# Fitting a minibinder to a DUF5615 domain

This site poses a problem of mixed chemistry. On our target, a DUF5615 domain-containing protein from Cyanobacteriota, leucines and a tyrosine lie among charged side chains, amides and exposed backbone. A binder has to cover the greasy patches while giving the polar groups something in return for the water they lose.

The target sequence: MSPVALLYTDEDMSAMVAILLKAQDLDVTTVPEQGTLGKSDREQLEFATSMDRCLLTHNRVDFERLHLEYMDNDNVHSGIIVIPQKTPYEVAQRISVLVKGLTADEIRNQLLYA

The starting minibinder, 90 residues long: MSEIEKEIELLEAQLRFSEAIYKAAKAAHDAGAGANEDDDDNNADYPYELRVPVGNTILIGYLPIKRAIFYQEKTIEVLKRKIAKLKAQL

This is the structural model for those sequences.
């Protein structure tokens, strides 16, 4: 049985989102916690995938492009969830509802919108 | 089960999920959702809640309907190709 996805927030996501997701018993880490500030969007996706973590981002356009590139090149990623800028409470709520309804295997290679 | 067969099962689960999203987004689009979704902004608000039954779970998301259709079509195409390639190796 595949567990709930592990999560990684990009640098543009409020630190409060990670705090709220951890309070919902989700396993999340952040760019500051991993010391990965300054990586390009591709490098962040590669890093998240190396940890088997789904990437959470507000940057829809860039990660939509990366997802297509990954699919076209037969690459894999551990999932991308795009969410618009909202309050950290709404962002965390939407992400929590989405990820708790799915397994990590279902999220793998997916571009999802929360 | 062989390693190839295990990979096929994982890809088929992903394909089933992508097809469920596509079907739900397409049905919503056919019913009029997303007609004015000419959004080029990372922060556009899409108040449409899409509920997608996938296996024993329900995916809930707030979607840009047209973009979801487009990206899932691409993902489905790739997954089908990968599955066919692996099945040919059995």
């Amino acid at each position: 049985m595949s567990p709930v996805a592990l999560l990684y927030t990009d640098e543009d996501m409020s630190a409060m989102v990670a705090i709220l997701l951890k309070a919902q018993d989700l396993d999340v880490t952040t760019v500051p916690e991993q010391g990965t500030l300054g990586k390009s969007d591709r490098e962040q996706l590669e890093f998240a995938t190396s940890m088997d973590r789904c990437l959470l981002t507000h940057n829809r356009v860039d990660f939509e492009r990366l997802h297509l590139e990954y699919m076209d090149n037969d690459n894999v990623h551990s999932g991308i969830i795009v969410i618009p800028q909202k309050t950290p409470y709404e962002v965390a709520q939407r992400i929590s509802v989405l990820v708790k309804g799915l397994t990590a295997d279902e999220i793998r290679n997916q571009l999802l919108y929360a | 089960m062989s390693e190839i067969e295990k990979e096929i099962e994982l890809l088929e689960a992903q394909l089933r999920f992508s097809e469920a999203i596509y079907k739900a987004a397409k049905a919503a689009h056919d019913a009029g959702a997303g007609a004015n979704e000419d959004d080029d902004d990372n922060n556009a608000d899409y108040p449409y809640e899409l509920r997608v039954p996938v296996g024993n779970t329900i995916l809930i998301g707030y979607l840009p309907i047209k973009r979801a259709i487009f990206y899932q079509e691409k993902t489905i195409e790739v997954l089908k190709r990968k599955i066919a390639k692996l099945k040919a190796q059995l």

Every structure and every effect on binding here is computed, and none is measured. Each step compares a variant with the current lead, the best design up to that point.

## F17->L

We begin in the binder's first helix, replacing F17 with leucine. The phenylalanine rests against target L102, E106, Q110 and L112.

With the starting design as the baseline, F17->L greatly raises predicted affinity. Leucine keeps those neighbours except target L112, and binder Q14 gains contact with target E106. Perhaps the smaller side chain lets the helix settle more comfortably. This variant becomes the current lead.

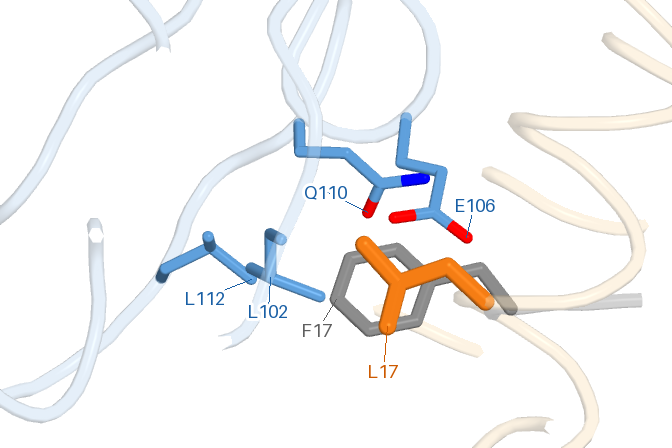
F17->L beside target L102, E106, Q110 and L112, with the old side chain gray, the new one orange and target residues blue. In every panel, a dashed line is a polar contact in that particular model; the text goes by what most predictions agree on, which may be fewer bonds.

## L59->I

In the binder's second strand, L59 lies against target L98 and L102. This step makes it isoleucine.

I'd call L59->I neutral for predicted binding. Isoleucine reaches the same leucines and adds target G101, so the patch seems to accept either branching pattern. We keep L59.

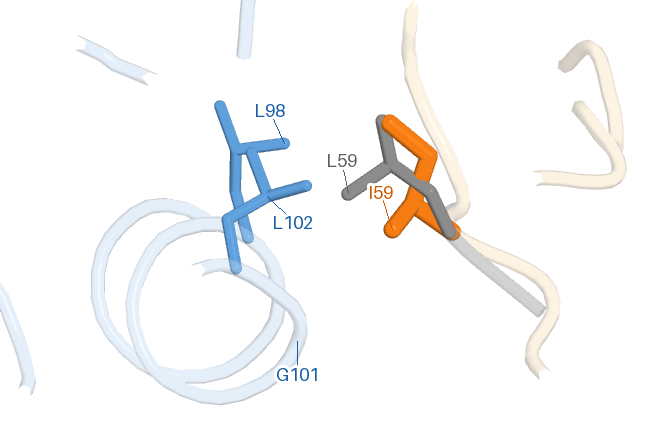
L59->I with target L98, G101 and L102.

## Q14->L

Back in the first helix, binder Q14 becomes leucine. The glutamine hydrogen-bonds to target N109 and the backbone of D105, and contacts target E106 and R108. Its own backbone bonds to target Q110.

Predicted binding after Q14->L is far weaker. No reliable bound arrangement emerges, so we have no new contacts to inspect. Leucine's side chain cannot form hydrogen bonds, which is a likely cause. Q14 stays.

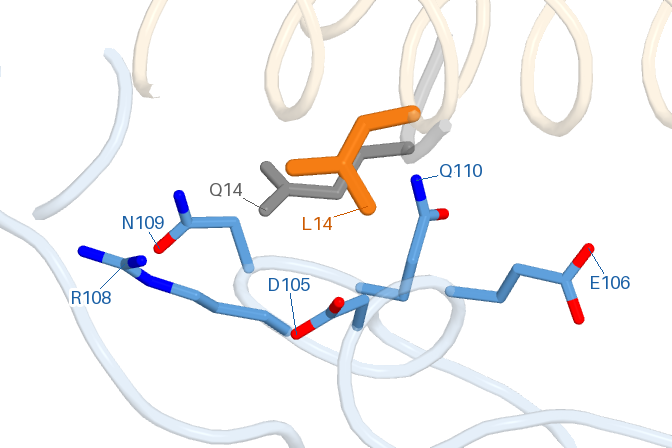
Q14->L with target D105, E106, R108, N109 and Q110.

## L10->W

One turn earlier, binder L10 leans on target D105. Here it becomes tryptophan.

Against the current lead, L10->W sharply lowers predicted affinity. The variant cannot be placed on the target with confidence. My inference is that the large indole lacks room where this helix meets the target. We retain L10.

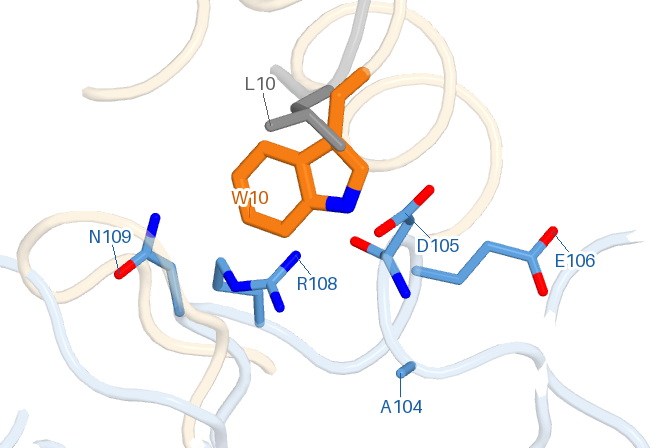
L10->W, laid onto the earlier design's pose, with target A104, D105, E106, R108 and N109.

## T57->N and T75->V

This step changes binder T57, in the second strand, to asparagine, and T75, in the second helix, to valine. The former only grazes target G101, while the latter hydrogen-bonds to target H67.

I'd call the pair a heavy loser for predicted binding. N57 stays at the margin, and V75 contacts target M71 without the bond to H67. Binder Q14 also loses hold of target E106 and N109, and binder N43 loses its bond to target Q85. The missing hydroxyl at position 75 is a plausible culprit, but neither mutation is tested alone. Neither is kept.

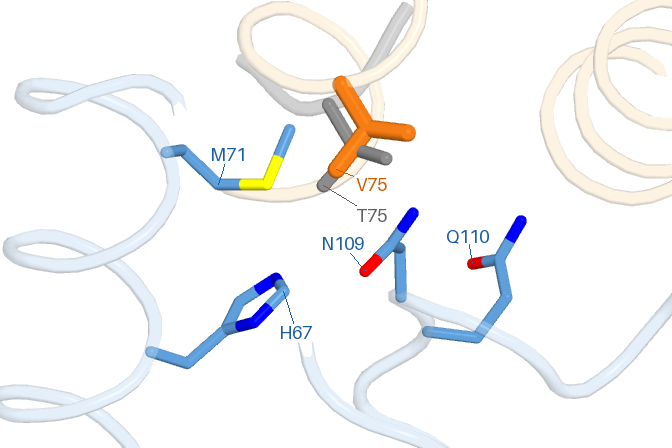
T75->V with target H67, M71, N109 and Q110.

## N42->V

Binder N42 sits in a loop, touching target N59 and V61 and hydrogen-bonding to the target backbone at R60 and V61. It becomes valine.

Modelled binding after N42->V is about the same. Valine keeps only the contact with target V61, and neighbouring binder N43 loses its bond to target Q85. These loop bonds may be worth little more than bonds to water. The current lead stands.

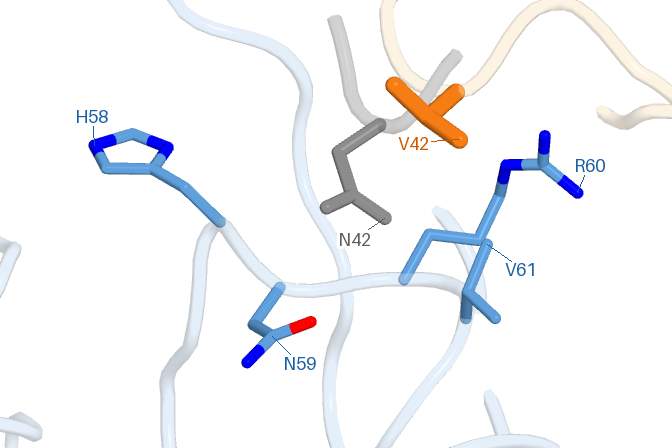
N42->V with target H58, N59, R60 and V61.

## Q72->G

In the second helix, binder Q72 brushes target Q110, L111 and L112. Glycine removes its side chain altogether.

Relative to the current lead, Q72->G keeps predicted affinity near baseline. Glycine makes no lasting target contact, which suggests that the glutamine contributes little. The mutation is set aside.

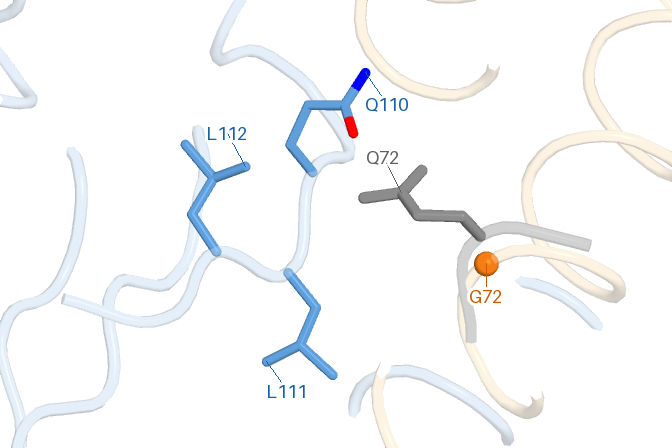
Q72->G with target Q110, L111 and L112.

## N43->D

Binder N43, in the loop, rests on target Q85 and hydrogen-bonds to its backbone. Aspartate has a similar shape but carries a negative charge.

I'd call N43->D neutral for modelled binding. D43 has no consistent partner, and binder R67 no longer rests against target R60. The bond to target Q85 appears dispensable. We continue with N43.

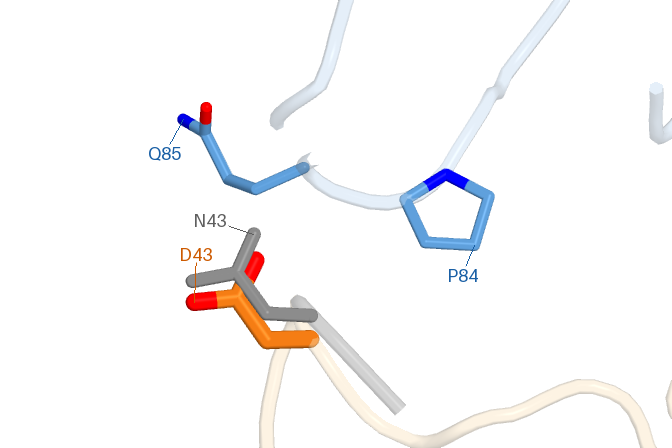
N43->D with target P84 and Q85.

## I60->V

Binder I60, in the second strand, makes only glancing contact with target V97 and L98. Valine shortens it by a carbon.

Computed binding after I60->V is essentially unchanged. Valine just skims target L98, and binder N43 again loses its bond to target Q85. Position 60 is probably too peripheral for this trim to matter. I60 remains.

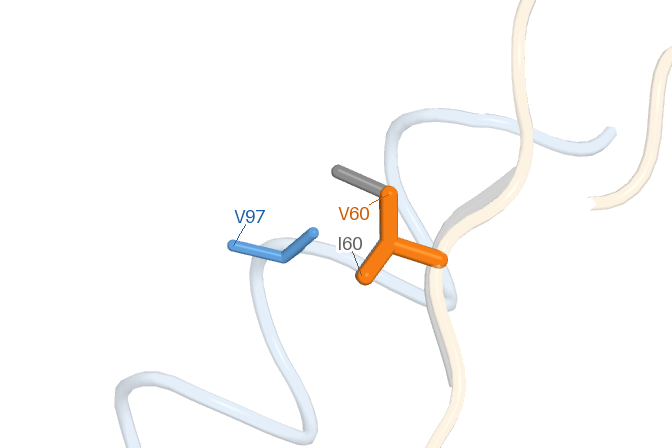
I60->V with target V97.

## L17->H

Now binder L17, which sits against target L102, E106 and Q110, becomes histidine.

With the current lead as the baseline, L17->H greatly lowers predicted affinity. Histidine retains only target L102, while binder Q14 loses its bond to target D105 and its contact with E106. Leucine outranks both ring-bearing residues tried here, suggesting that an aliphatic shape best seats this helix. We keep L17.

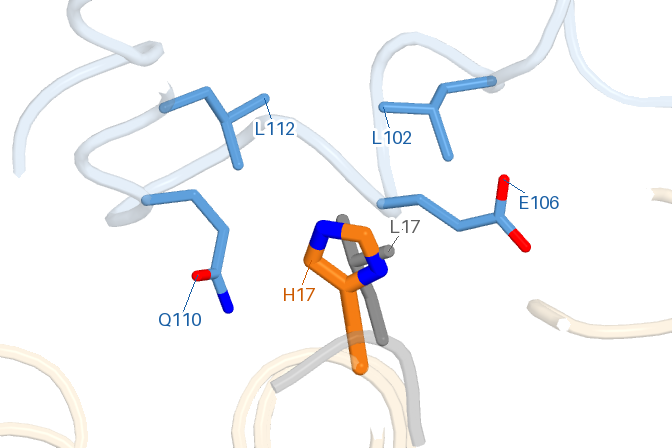
L17->H with target L102, E106, Q110 and L112.

## N43->H

We return to binder N43, the loop partner of target Q85, this time with histidine.

I'd call N43->H neutral in the prediction. The ring lightly touches target H58, N59, P84 and Q85, and binder Y46 gains contact with target Y113. As with aspartate, the position seems tolerant of losing its hydrogen bond. The current lead is unchanged.

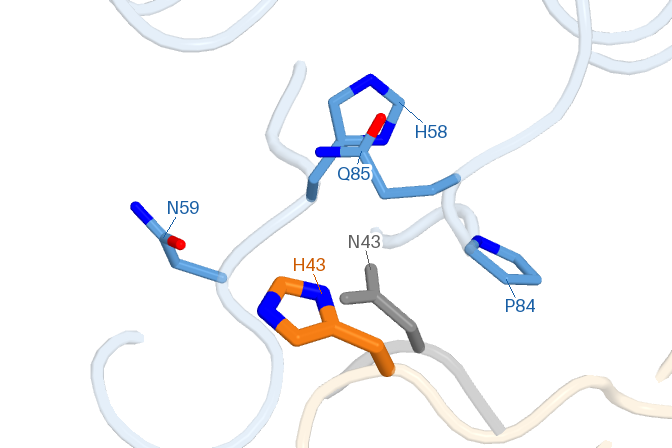
N43->H with target H58, N59, P84 and Q85.

## Q72->E and K82->M

Both mutations lie in the binder's second helix. Q72, at the fringe of target Q110, L111 and L112, becomes glutamate. K82, lying against target D74, becomes methionine.

Predicted binding after the pair is about the same. E72 remains peripheral, and M82 still meets target D74. Binder K85 gains a salt bridge to that aspartate, possibly compensating for the removed lysine, while binder Y62 loses contact with target A114. Neither mutation goes forward.

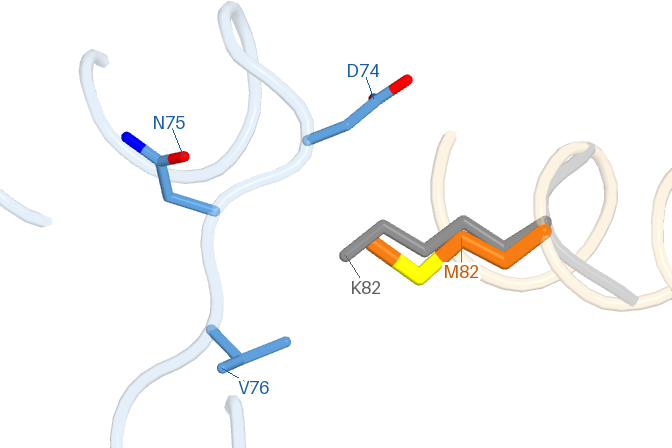
K82->M with target D74, N75 and V76.

## V78->S and K82->R

On the same helix, binder V78 becomes serine and K82 becomes arginine. The old side chains contact target M71 and D74, respectively.

Compared with the current lead, this pair greatly raises predicted affinity. Both contacts persist. S78 adds hydrogen bonds to target D74 and the backbone of M71, and R82 bonds to the backbone of target N75. Binder R81 also bonds to the backbone of target M71, and binder E7 forms a salt bridge with target R108.

A target helix ends here, and such ends expose carbonyls, so hydrogen-bond donors plausibly suit the spot. We cannot divide the credit between the mutations. Both enter the current lead.

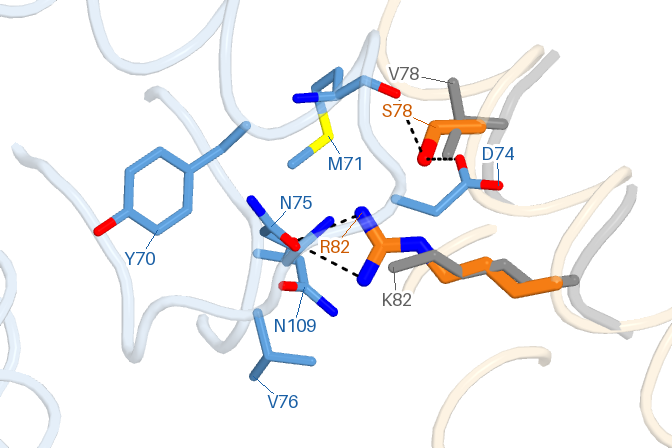
V78->S and K82->R with target Y70, M71, D74, N75, V76 and N109.

## L63->P

Binder L63, in the loop before the second helix, lies against target Y113. It becomes proline.

I'd call L63->P a winner for predicted binding. Proline keeps the tyrosine contact, and the backbone of binder Y62 now hydrogen-bonds to that of target Y113. Binder N42 and Y71 pick up contacts with target N59 and L68, respectively, while binder R67 eases off target R60. Proline restricts the backbone and may hold the loop in a shape suited to pairing. P63 joins the current lead.

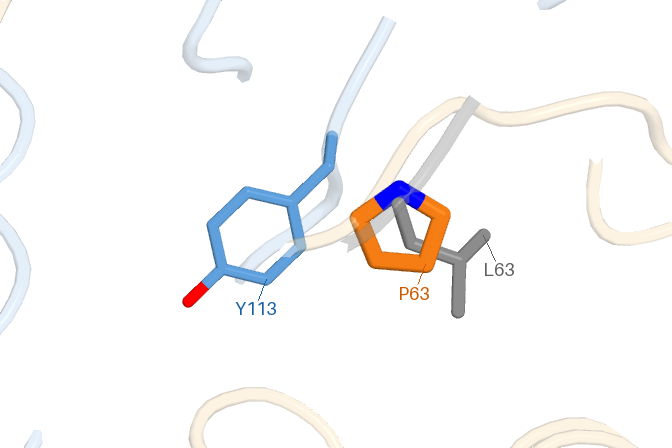
L63->P with target Y113.

## Q14->F and R82->K

Binder Q14, with its network along target D105 to Q110, becomes phenylalanine. Binder R82, now salt-bridged to target D74 and bonded to the backbone of N75, reverts to lysine.

Modelled binding after these mutations is far weaker. F14 touches target D105 and R108 without hydrogen bonds, and K82 only skirts the region around target D74. Binder Y46 and Y71 also lose contact with target R60 and L68, respectively. Lost polar bonds at either mutated position could be responsible. Both mutations are dropped.

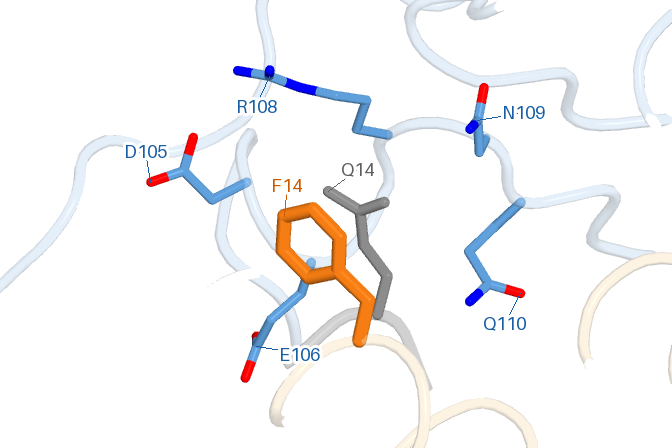
Q14->F with target D105, E106, R108, N109 and Q110.

## Q14->L and P63->L

This step puts leucine at binder Q14, the hydrogen-bond partner of target D105 and N109, and at binder P63, which meets target Y113.

Against the current lead, the pair sharply lowers computed affinity. L14 keeps contact with target E106 and the backbone bond to target Q110, but the side-chain bonds vanish. L63 still meets target Y113, although binder A68 no longer does, and binder Y71 loses target H67. Earlier single mutations favor both glutamine and proline over leucine at these positions, so both changes may contribute. Neither is kept.

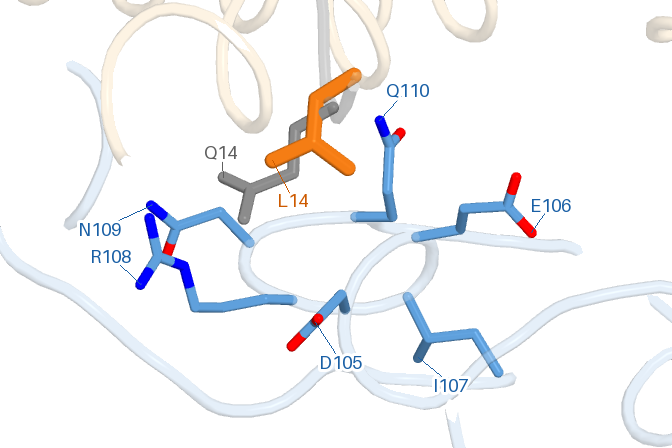
Q14->L with target D105, E106, I107, R108, N109 and Q110.

## D39->S

Binder D39, a loop residue, hydrogen-bonds through its backbone to target R60. It becomes serine.

Predicted binding after D39->S is about the same. The bond survives, though binder N42 no longer rests against target V61. A backbone interaction presumably depends little on this side chain. We keep D39.

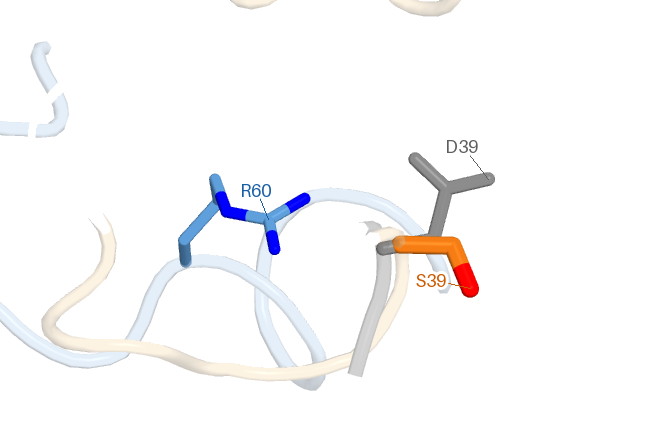
D39->S with target R60.

## What this target wants from a binder

The best design overall carries F17->L, L63->P, V78->S and K82->R, and is predicted to bind far better than the start.

Its sequence: MSEIEKEIELLEAQLRLSEAIYKAAKAAHDAGAGANEDDDDNNADYPYELRVPVGNTILIGYPPIKRAIFYQEKTIESLKRRIAKLKAQL

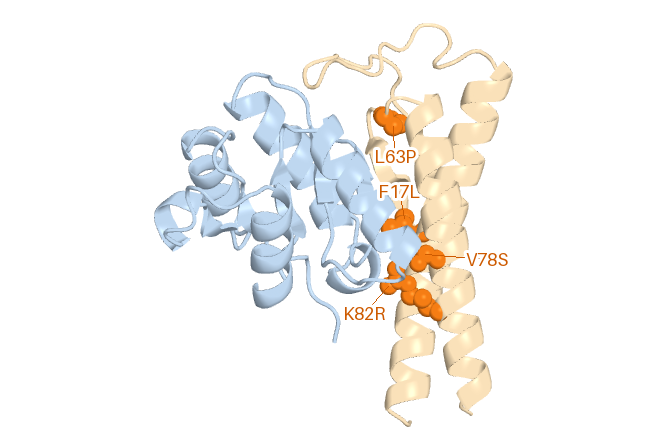
The final complex, with the target pale blue, the binder pale orange and the side chains that differ from the start as orange spheres.

On the binder's first helix, the predictions favor leucines at 10 and 17 flanking a glutamine at 14, which hydrogen-bonds to target D105 and N109. On the second helix, they favor serine at 78 together with arginine at 82, offering donors to the target around M71, D74 and N75. Threonine at binder position 75 looks worth keeping, though the evidence comes from a paired mutation. Between the helices, they prefer proline at 63, against target Y113.

The substitutions tried at binder positions 39, 42, 43, 59, 60 and 72 make little predicted difference, even where hydrogen bonds disappear. What the predictions advise against is tryptophan at 10, a ring at 17, and a hydrophobic replacement for the amide at 14.